User: The target is a bacterial DUF559 domain-containing protein.
Target sequence: MSNYLTEKSLGKYLKQIFPKHEFIRDRVVPNSDIQKRPDYRNDDLMLIIEFDGYGHYSNPDNILTDGFKDDIYKDMGYDIVRIPYFIQMSKDIVELLFDRDVDIEQVYPHGFIDIKAMLPAYFCELGIIRFKKDLDKFKIVKDEIILSLGQKYDEYGNINYVLPPSLYNLLIEGIG
Starting binder sequence: SRKFEIMIRSIKDELEDLIEAGVDGLSESDVILIFKFIDLYDNDNVSSDDVDEVKKLIKRLQKR
All the structures here, and every gain, loss or lack of change in binding, are calculated estimates, not laboratory measurements. The first design is R2K/E16H/F35Y/Y41K, with two substitutions in helix 1 and two in helix 2. How does it fare against the starting sequence?

Expert: It comes out behind in the prediction, so the starting sequence remains the parent sequence. There, the binder's Phe35 lies against the target's Tyr54 and Leu119, and Tyr41 contacts and hydrogen-bonds to the target's Asp26. Glu16 sits near the target's Glu7, a like-charge pairing, while Arg2 has no steady contact. With all four changed, the model no longer settles on a clear placement. One plausible factor is that Tyr35 brings a polar hydroxyl to a mostly greasy contact, but the four effects can't be separated.

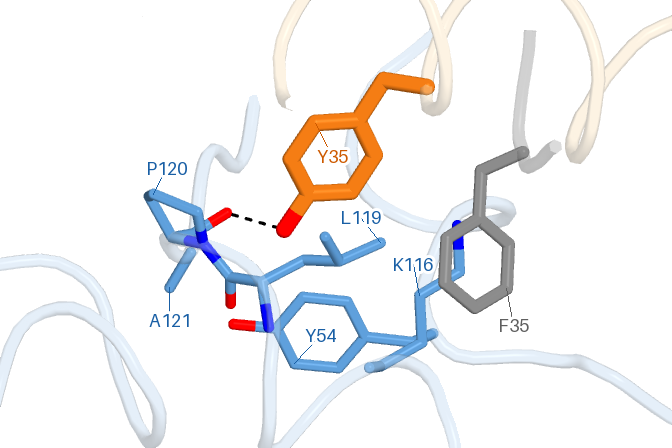
Close-up of F35Y, with the old side chain in gray, the new one in orange and target residues including Tyr54, Leu119 and Pro120 in blue. In every panel, a dashed line is a polar contact in that particular model; the discussion ignores those that don't recur across predictions.

User: What about E16V/A21V/E28M/Y41I, which puts four hydrophobic side chains on helices 1 and 2?

Expert: Predicted affinity decreases, and the parent sequence stands. The binder's Glu28 rests against the target's Tyr161 in the parent, Tyr41 holds Asp26, and Ala21 only grazes the target's Asn3. E16V does remove the like charge near Glu7, yet the design as a whole loses its defined pose. Ile41 can't form a side-chain hydrogen bond to Asp26, which probably contributes.

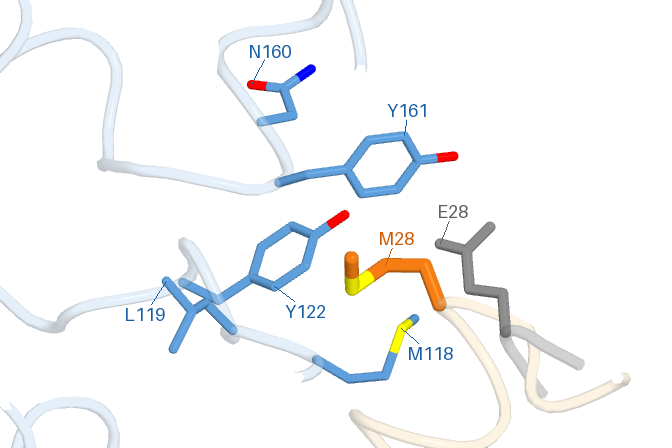
Close-up of E28M, with the target's Met118, Leu119, Tyr122, Asn160 and Tyr161.

User: Next is F35T/D39E/Y41F/D42K, all in helix 2. Does keeping an acid at 39 and an aromatic ring at 41 help?

Expert: This design is predicted to be deleterious, so nothing is carried forward. In the parent sequence, Asp39 hydrogen-bonds to the target's Asn59 and Asn62, and Asp42 lies near Glu7, another acid. Reversing the charge at 42 might look attractive, but the combined design has no dependable arrangement in which to see a new contact. Thr35 is smaller and more polar than Phe35, so it probably covers less of Tyr54 and Leu119.

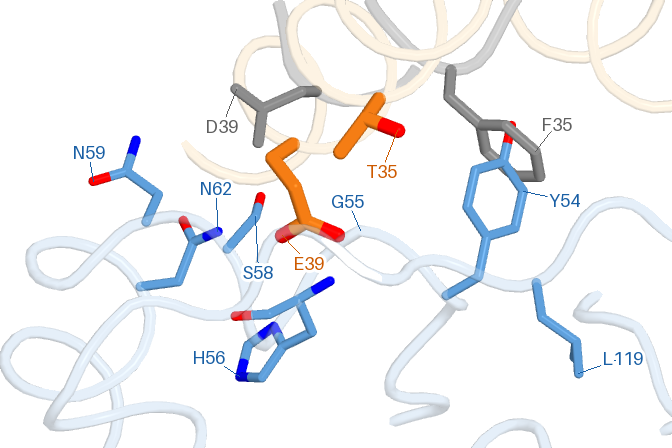
Close-up of F35T and D39E, with target residues including Tyr54, Asn59, Asn62 and Leu119.

User: Now L26I/E28D/D39E/N43E: one change in the loop before helix 2 and three within the helix. These look conservative. Are they?

Expert: Not according to the prediction, which has them weakening binding; the parent sequence is unchanged. Leu26 makes only slight contact with the target's Met118, but Glu28 meets Tyr161, and Asp39 and Asn43 both hydrogen-bond to Asn62. The interface becomes ill-defined once all four change. Glu39 keeps the charge of Asp39 but is longer, so size may matter beside those asparagines. The design doesn't isolate that effect.

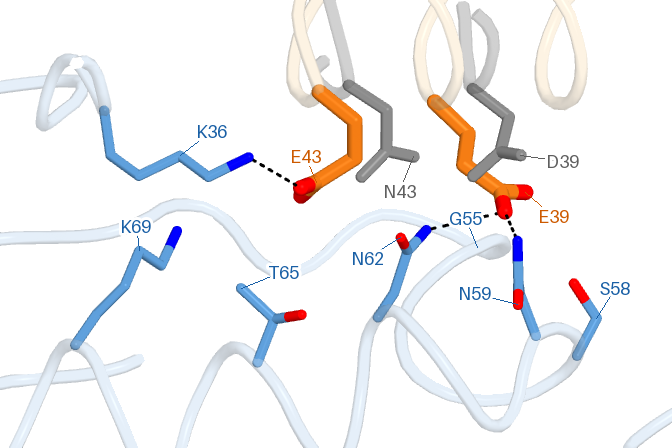
Close-up of D39E and N43E, with target residues including Lys36, Asn59 and Asn62.

User: Consider D17Q/E20S in helix 1 with I32F in helix 2. What happens when two acids become neutral?

Expert: The design ranks below the parent sequence, which is kept. Asp17 forms a salt bridge with the target's Lys8. Glu20 touches and hydrogen-bonds to Thr6, while its backbone hydrogen-bonds to Asn3. Ile32 has no steady target contact. After the substitutions, the predicted complex lacks a settled pose. Gln17 is polar but uncharged, so losing the salt bridge to Lys8 is a reasonable partial explanation.

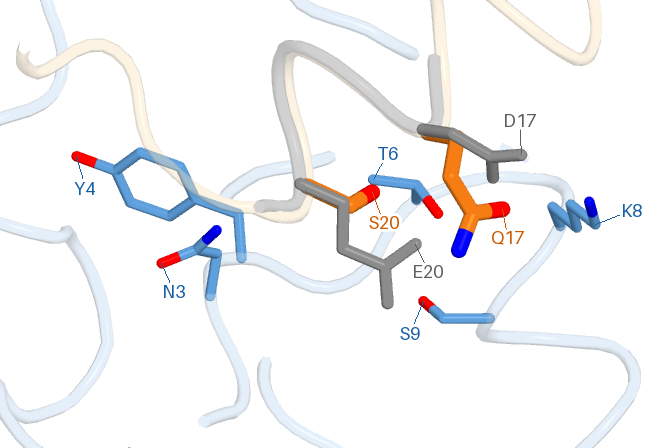
Close-up of D17Q and E20S laid onto the earlier design's pose, with the target's Asn3, Tyr4, Thr6, Lys8 and Ser9.

User: How about I19H/E28M/F35W/D39L? It puts a larger aromatic at 35 and a hydrophobic side chain at 39.

Expert: It is predicted to weaken binding, and the parent sequence stays in place. Ile19 has no steady contact at this stage, but the other three positions face Tyr161, the Tyr54 and Leu119 patch, and the Asn59 and Asn62 pair. None of the replacements can be placed with confidence. Leu39 can't hydrogen-bond through its side chain, a likely cost next to two asparagines. Whether Trp35 is simply too bulky remains open.

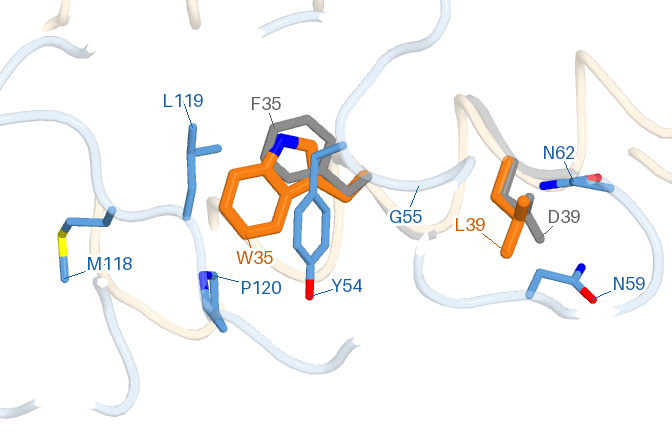
Close-up of F35W and D39L laid onto the earlier design's pose, with target residues including Tyr54, Asn59, Asn62 and Leu119.

User: Try E16D/L18I in helix 1, V23L in the following loop and I32L in helix 2. These are small changes of size and shape.

Expert: Predicted affinity increases by a large margin. All four substitutions are carried forward, giving a new parent sequence. Asp16 now touches the target's Thr6 and Lys8, and its side chain hydrogen-bonds to the backbone of Lys8, though it still sits near Glu7. Leu23 reaches Tyr4, Leu32 lightly meets Tyr54 and Pro120, and the unchanged Ile19 gains contact with Thr6. Ile18 touches nothing on the target. The shorter acid at 16 may suit this spot, but the whole binder shifts and the four changes share the credit.

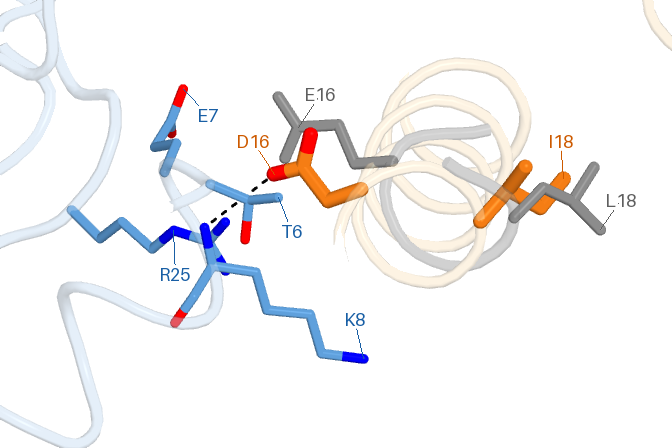
Close-up of E16D and L18I, with the target's Thr6, Glu7, Lys8 and Arg25.

User: Starting from that parent sequence, what do K3E/I8T in helix 1 and R60K in helix 3 do?

Expert: Together they are predicted to be beneficial, a plain gain, so all three join the parent sequence. None of these positions has a steady target contact before or after. The one listed gain is elsewhere: the binder's Glu20 now also touches the target's Ser9. That doesn't clearly explain the improvement. K3E reverses a charge, I8T adds polarity and R60K keeps its positive charge, but the contacts don't show which of them matters.

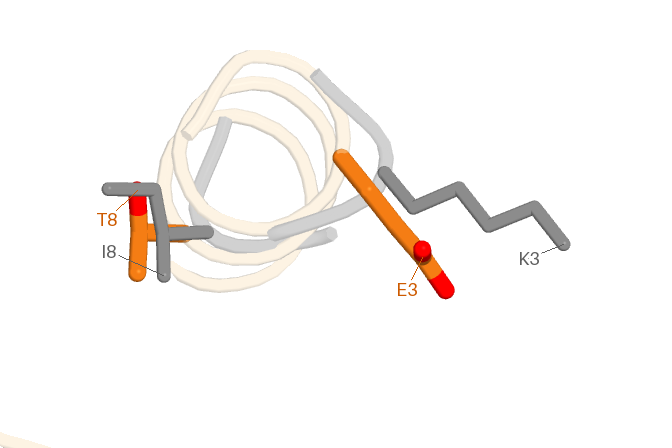
Close-up of K3E and I8T, with no target residue close enough to be drawn.

User: With those included, what about D16N/D17E in helix 1, D24S in the next loop and D44G in the loop after helix 2?

Expert: The design falls far behind in the prediction, and the parent sequence is retained. All four aspartates have roles there: Asp16 hydrogen-bonds to the backbone of Lys8, Asp17 forms a salt bridge with the Lys8 side chain, Asp24 rests against Lys116, and Asp44 pairs with Arg37. The variant has no clear pose. Three of the substitutions remove negative charge near basic target residues, which probably hurts. Glu17 keeps its charge, so charge alone wouldn't explain any penalty there.

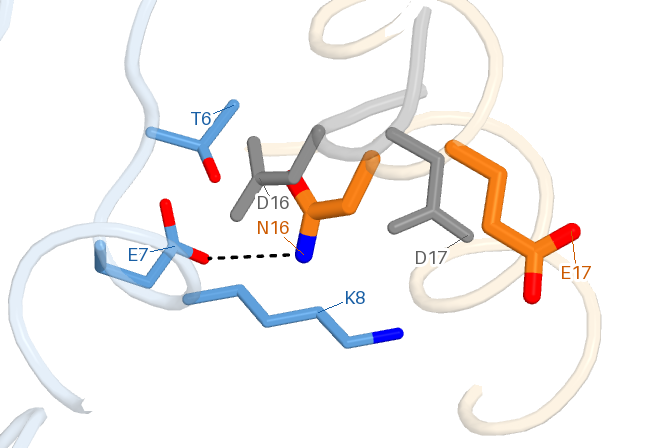
Close-up of D16N and D17E, with the target's Thr6, Glu7 and Lys8.

User: Next, L23M/F35Y/D42K. Can a lysine at 42 make use of the target's acidic Glu7?

Expert: It can in the model, yet the design as a whole is predicted to be deleterious and isn't adopted. Lys42 forms salt bridges with the target's Glu7 and Asp39 and hydrogen-bonds to the backbone of Phe51. Against that, Met23 only skims Ala117, whereas Leu23 contacts it firmly and its backbone hydrogen-bonds to Asp114. Tyr35 keeps Tyr54 but loses Leu119. Arg9 no longer rests on Asp26, nor Asp24 on Lys116. The new salt bridges apparently don't make up for these losses.

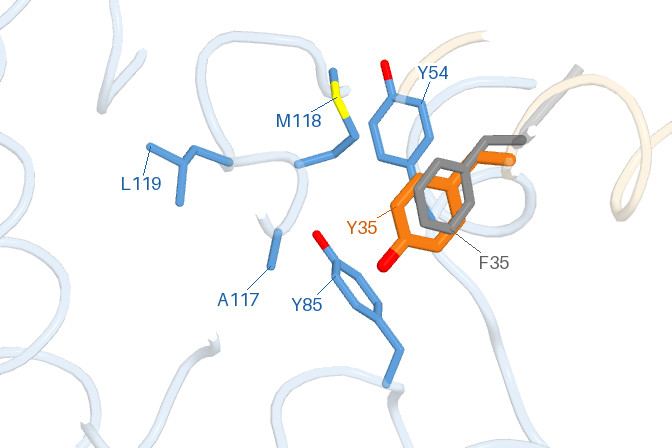
Close-up of F35Y, with target residues including Tyr54, Ala117, Met118 and Leu119.

User: What about D17E/L23I/V31K/L32S, which places a charge and a small polar side chain in helix 2?

Expert: Predicted affinity decreases sharply, leaving the parent sequence as it was. Val31 lies against the target's Met118 and Leu119, and Leu32 against Pro120, so this part of helix 2 meets a hydrophobic surface. With the substitutions, the complex can't be modelled in a consistent position. Lys31 and Ser32 are poor matches for greasy neighbors, a likely contributor. D17E and L23I change at the same time, so their shares are unknown.

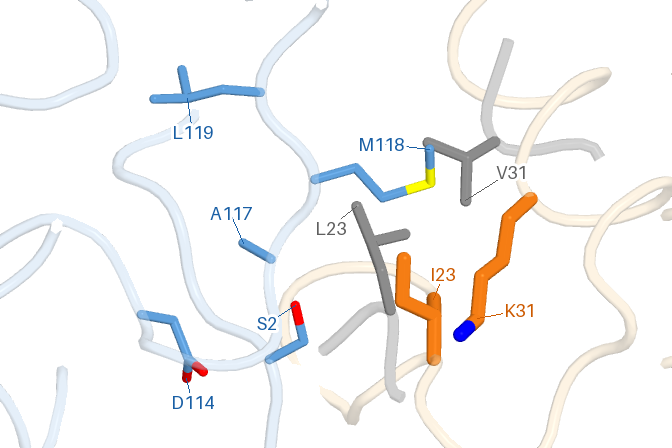
Close-up of L23I and V31K, with target residues including Asp114, Ala117, Met118 and Leu119.

User: And E5M/E28R/D44E, touching helix 1, helix 2 and the loop after it?

Expert: This one is predicted to weaken binding greatly, so the parent sequence persists. Glu5 comes only slightly near the target's Arg27 and Arg37. Glu28 touches Pro120 and Tyr161 and hydrogen-bonds to that tyrosine, and Asp44 has its salt bridge to Arg37. Those contacts can't be traced in the variant, whose pose is uncertain. Arg28 reverses the charge and is larger, either of which could disturb the site. Glu44 retains its charge, so its effect is unclear.

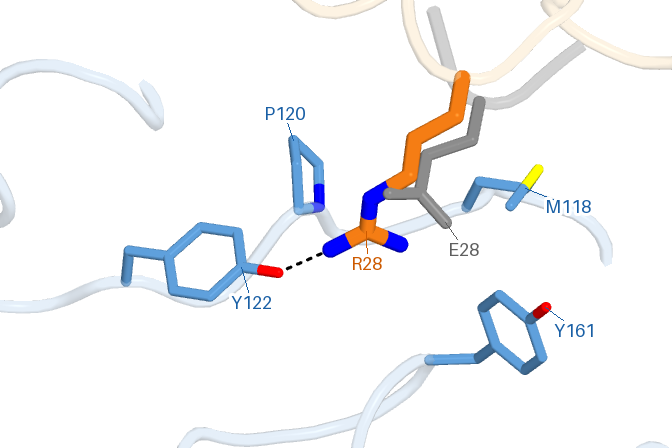
Close-up of E28R, with the target's Met118, Pro120, Tyr122 and Tyr161.

User: Suppose position 16 gets its longer acid back: D16E/L23V/L32H/F35Y. Where does that land?

Expert: Far below the parent sequence, which remains the reference. Glu16 actually has more contacts than Asp16: it touches Thr6, Glu7 and Lys8, keeps the hydrogen bond to the Lys8 backbone and adds a salt bridge to Arg25, though it also sits near the like-charged Glu7. The losses lie elsewhere. Val23 and His32 have no steady contact, and Tyr35 swaps Tyr54 and Leu119 for Met118. Glu20, Asp24 and Glu28 also lose contacts with Thr6, Lys116 and Pro120. Reduced hydrophobic contact around 23 and 32 is a plausible cause.

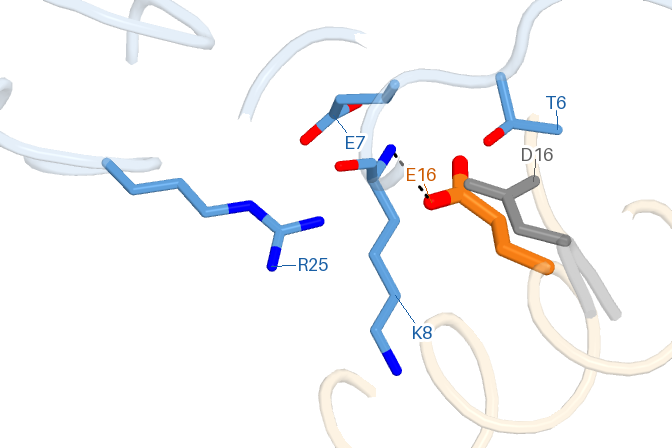
Close-up of D16E, with the target's Thr6, Glu7, Lys8 and Arg25.

User: How does R9I/I19T in helix 1 with F35L in helix 2 compare?

Expert: It is predicted to be strongly deleterious; none of it is kept. Arg9 contacts Asp26 and forms a salt bridge with it, despite lying near the target's Arg27 and Arg37. Ile19 touches Thr6, and Phe35 covers Tyr54 and Leu119. The variant yields no trustworthy interface. Ile9 can't replace the salt bridge, a probable part of the loss. Leu35 stays hydrophobic but lacks an aromatic ring, so greasiness alone may not be enough there.

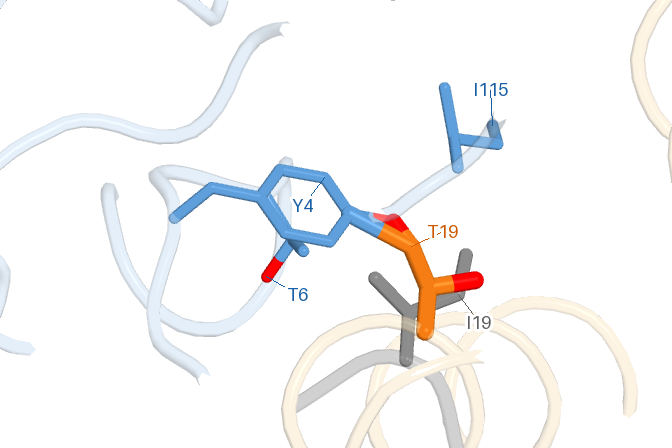
Close-up of I19T, with the target's Tyr4, Thr6 and Ile115.

User: Now D16L/F35M/D42N, which removes two negative charges. Is that any better?

Expert: No, it comes out well behind, and the parent sequence holds. Leu16 touches Glu7 and Lys8 but loses Thr6 and the hydrogen bond to the Lys8 backbone. Met35 keeps Tyr54 without Leu119, and Asn42 comes only marginally near Lys36 and Arg37. There are gains: Lys12 forms a salt bridge with Asp26, and Glu28 contacts and hydrogen-bonds to Tyr122. But Arg9 loses its contact with Asp26, Asp17 with Lys8, and Glu20 with Ser9. Leucine's lack of polarity at 16 probably counts against it.

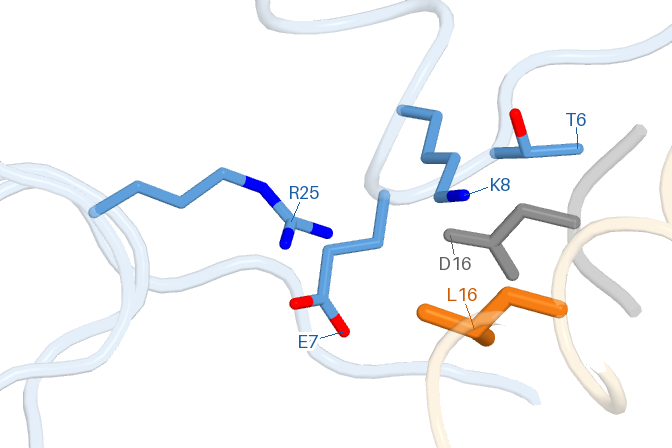
Close-up of D16L, with the target's Thr6, Glu7, Lys8 and Arg25.

User: What about R9N/I19V in helix 1, L26F in the loop and Y41F in helix 2?

Expert: Predicted affinity drops substantially, so these substitutions are left out too. Arg9 and Tyr41 both engage Asp26 in the parent sequence, Ile19 touches Thr6, and Leu26 slightly meets Met118. The altered design has no reliable placement. Asn9 lacks a positive charge and Phe41 lacks the hydroxyl, so both lose polar ways of engaging Asp26, a likely weakness. The effects of Val19 and Phe26 can't be singled out.

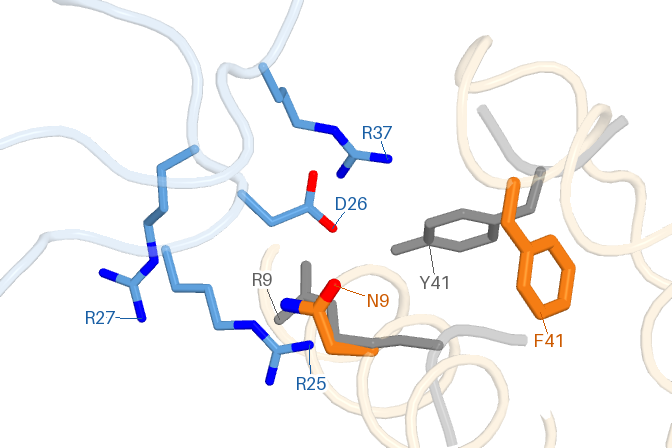
Close-up of R9N and Y41F, with the target's Arg25, Asp26, Arg27 and Arg37.

User: Which sequence is best overall?

Expert: The parent sequence that has stood since K3E/I8T/R60K. It carries those three plus E16D/L18I/V23L/I32L, and is predicted to bind far better than the start.
Final binder sequence: SREFEIMTRSIKDELDDIIEAGLDGLSESDVLLIFKFIDLYDNDNVSSDDVDEVKKLIKKLQKR

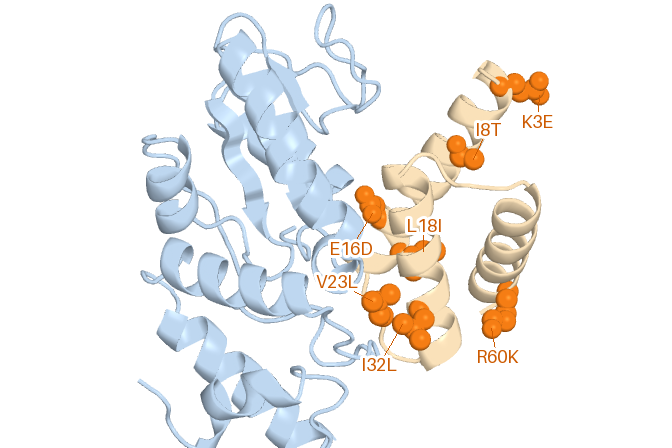
The whole final complex, with the target in pale blue, the binder in pale orange and the side chains that differ from the start as orange spheres.

User: What, then, does this target want from a binder?

Expert: The predictions favor a charged, polar helix 1 beside a helix 2 that mixes hydrophobic and polar contacts. On helix 1, Arg9 suits the target's Asp26, and Asp17 suits Lys8. Asp16 is favored over the alternatives tried, though always alongside other changes; Glu16 shows that more local contacts needn't mean a better design. Glu20 serves Thr6 and Ser9. Lys12 and Asp13 pair with Glu7 and Arg25, but neither was varied.

Around the loop and helix 2, the predictions favor Leu23 near Ala117, and Val31 and Leu32 against Met118, Leu119 and Pro120. Phe35 fits Tyr54 and Leu119; every design with Tyr, Trp, Thr, Leu or Met there falls behind. Asp39 and Asn43 supply hydrogen bonds to the target's asparagines, Tyr41 engages Asp26, Glu28 engages Tyr161, and Asp44 pairs with Arg37.

The predictions advise against putting polar or charged side chains into the hydrophobic patch, or removing the charges that face Asp26 and Lys8. Even close relatives, such as Glu for Asp at 17 or 39, appear only in designs that lose. Lys42 finds acidic partners but hasn't been tested alone, so it remains an open question. Every design combines several substitutions, so these are preferences for whole sets, not proven effects of single residues. Whether the final design really binds is unknown.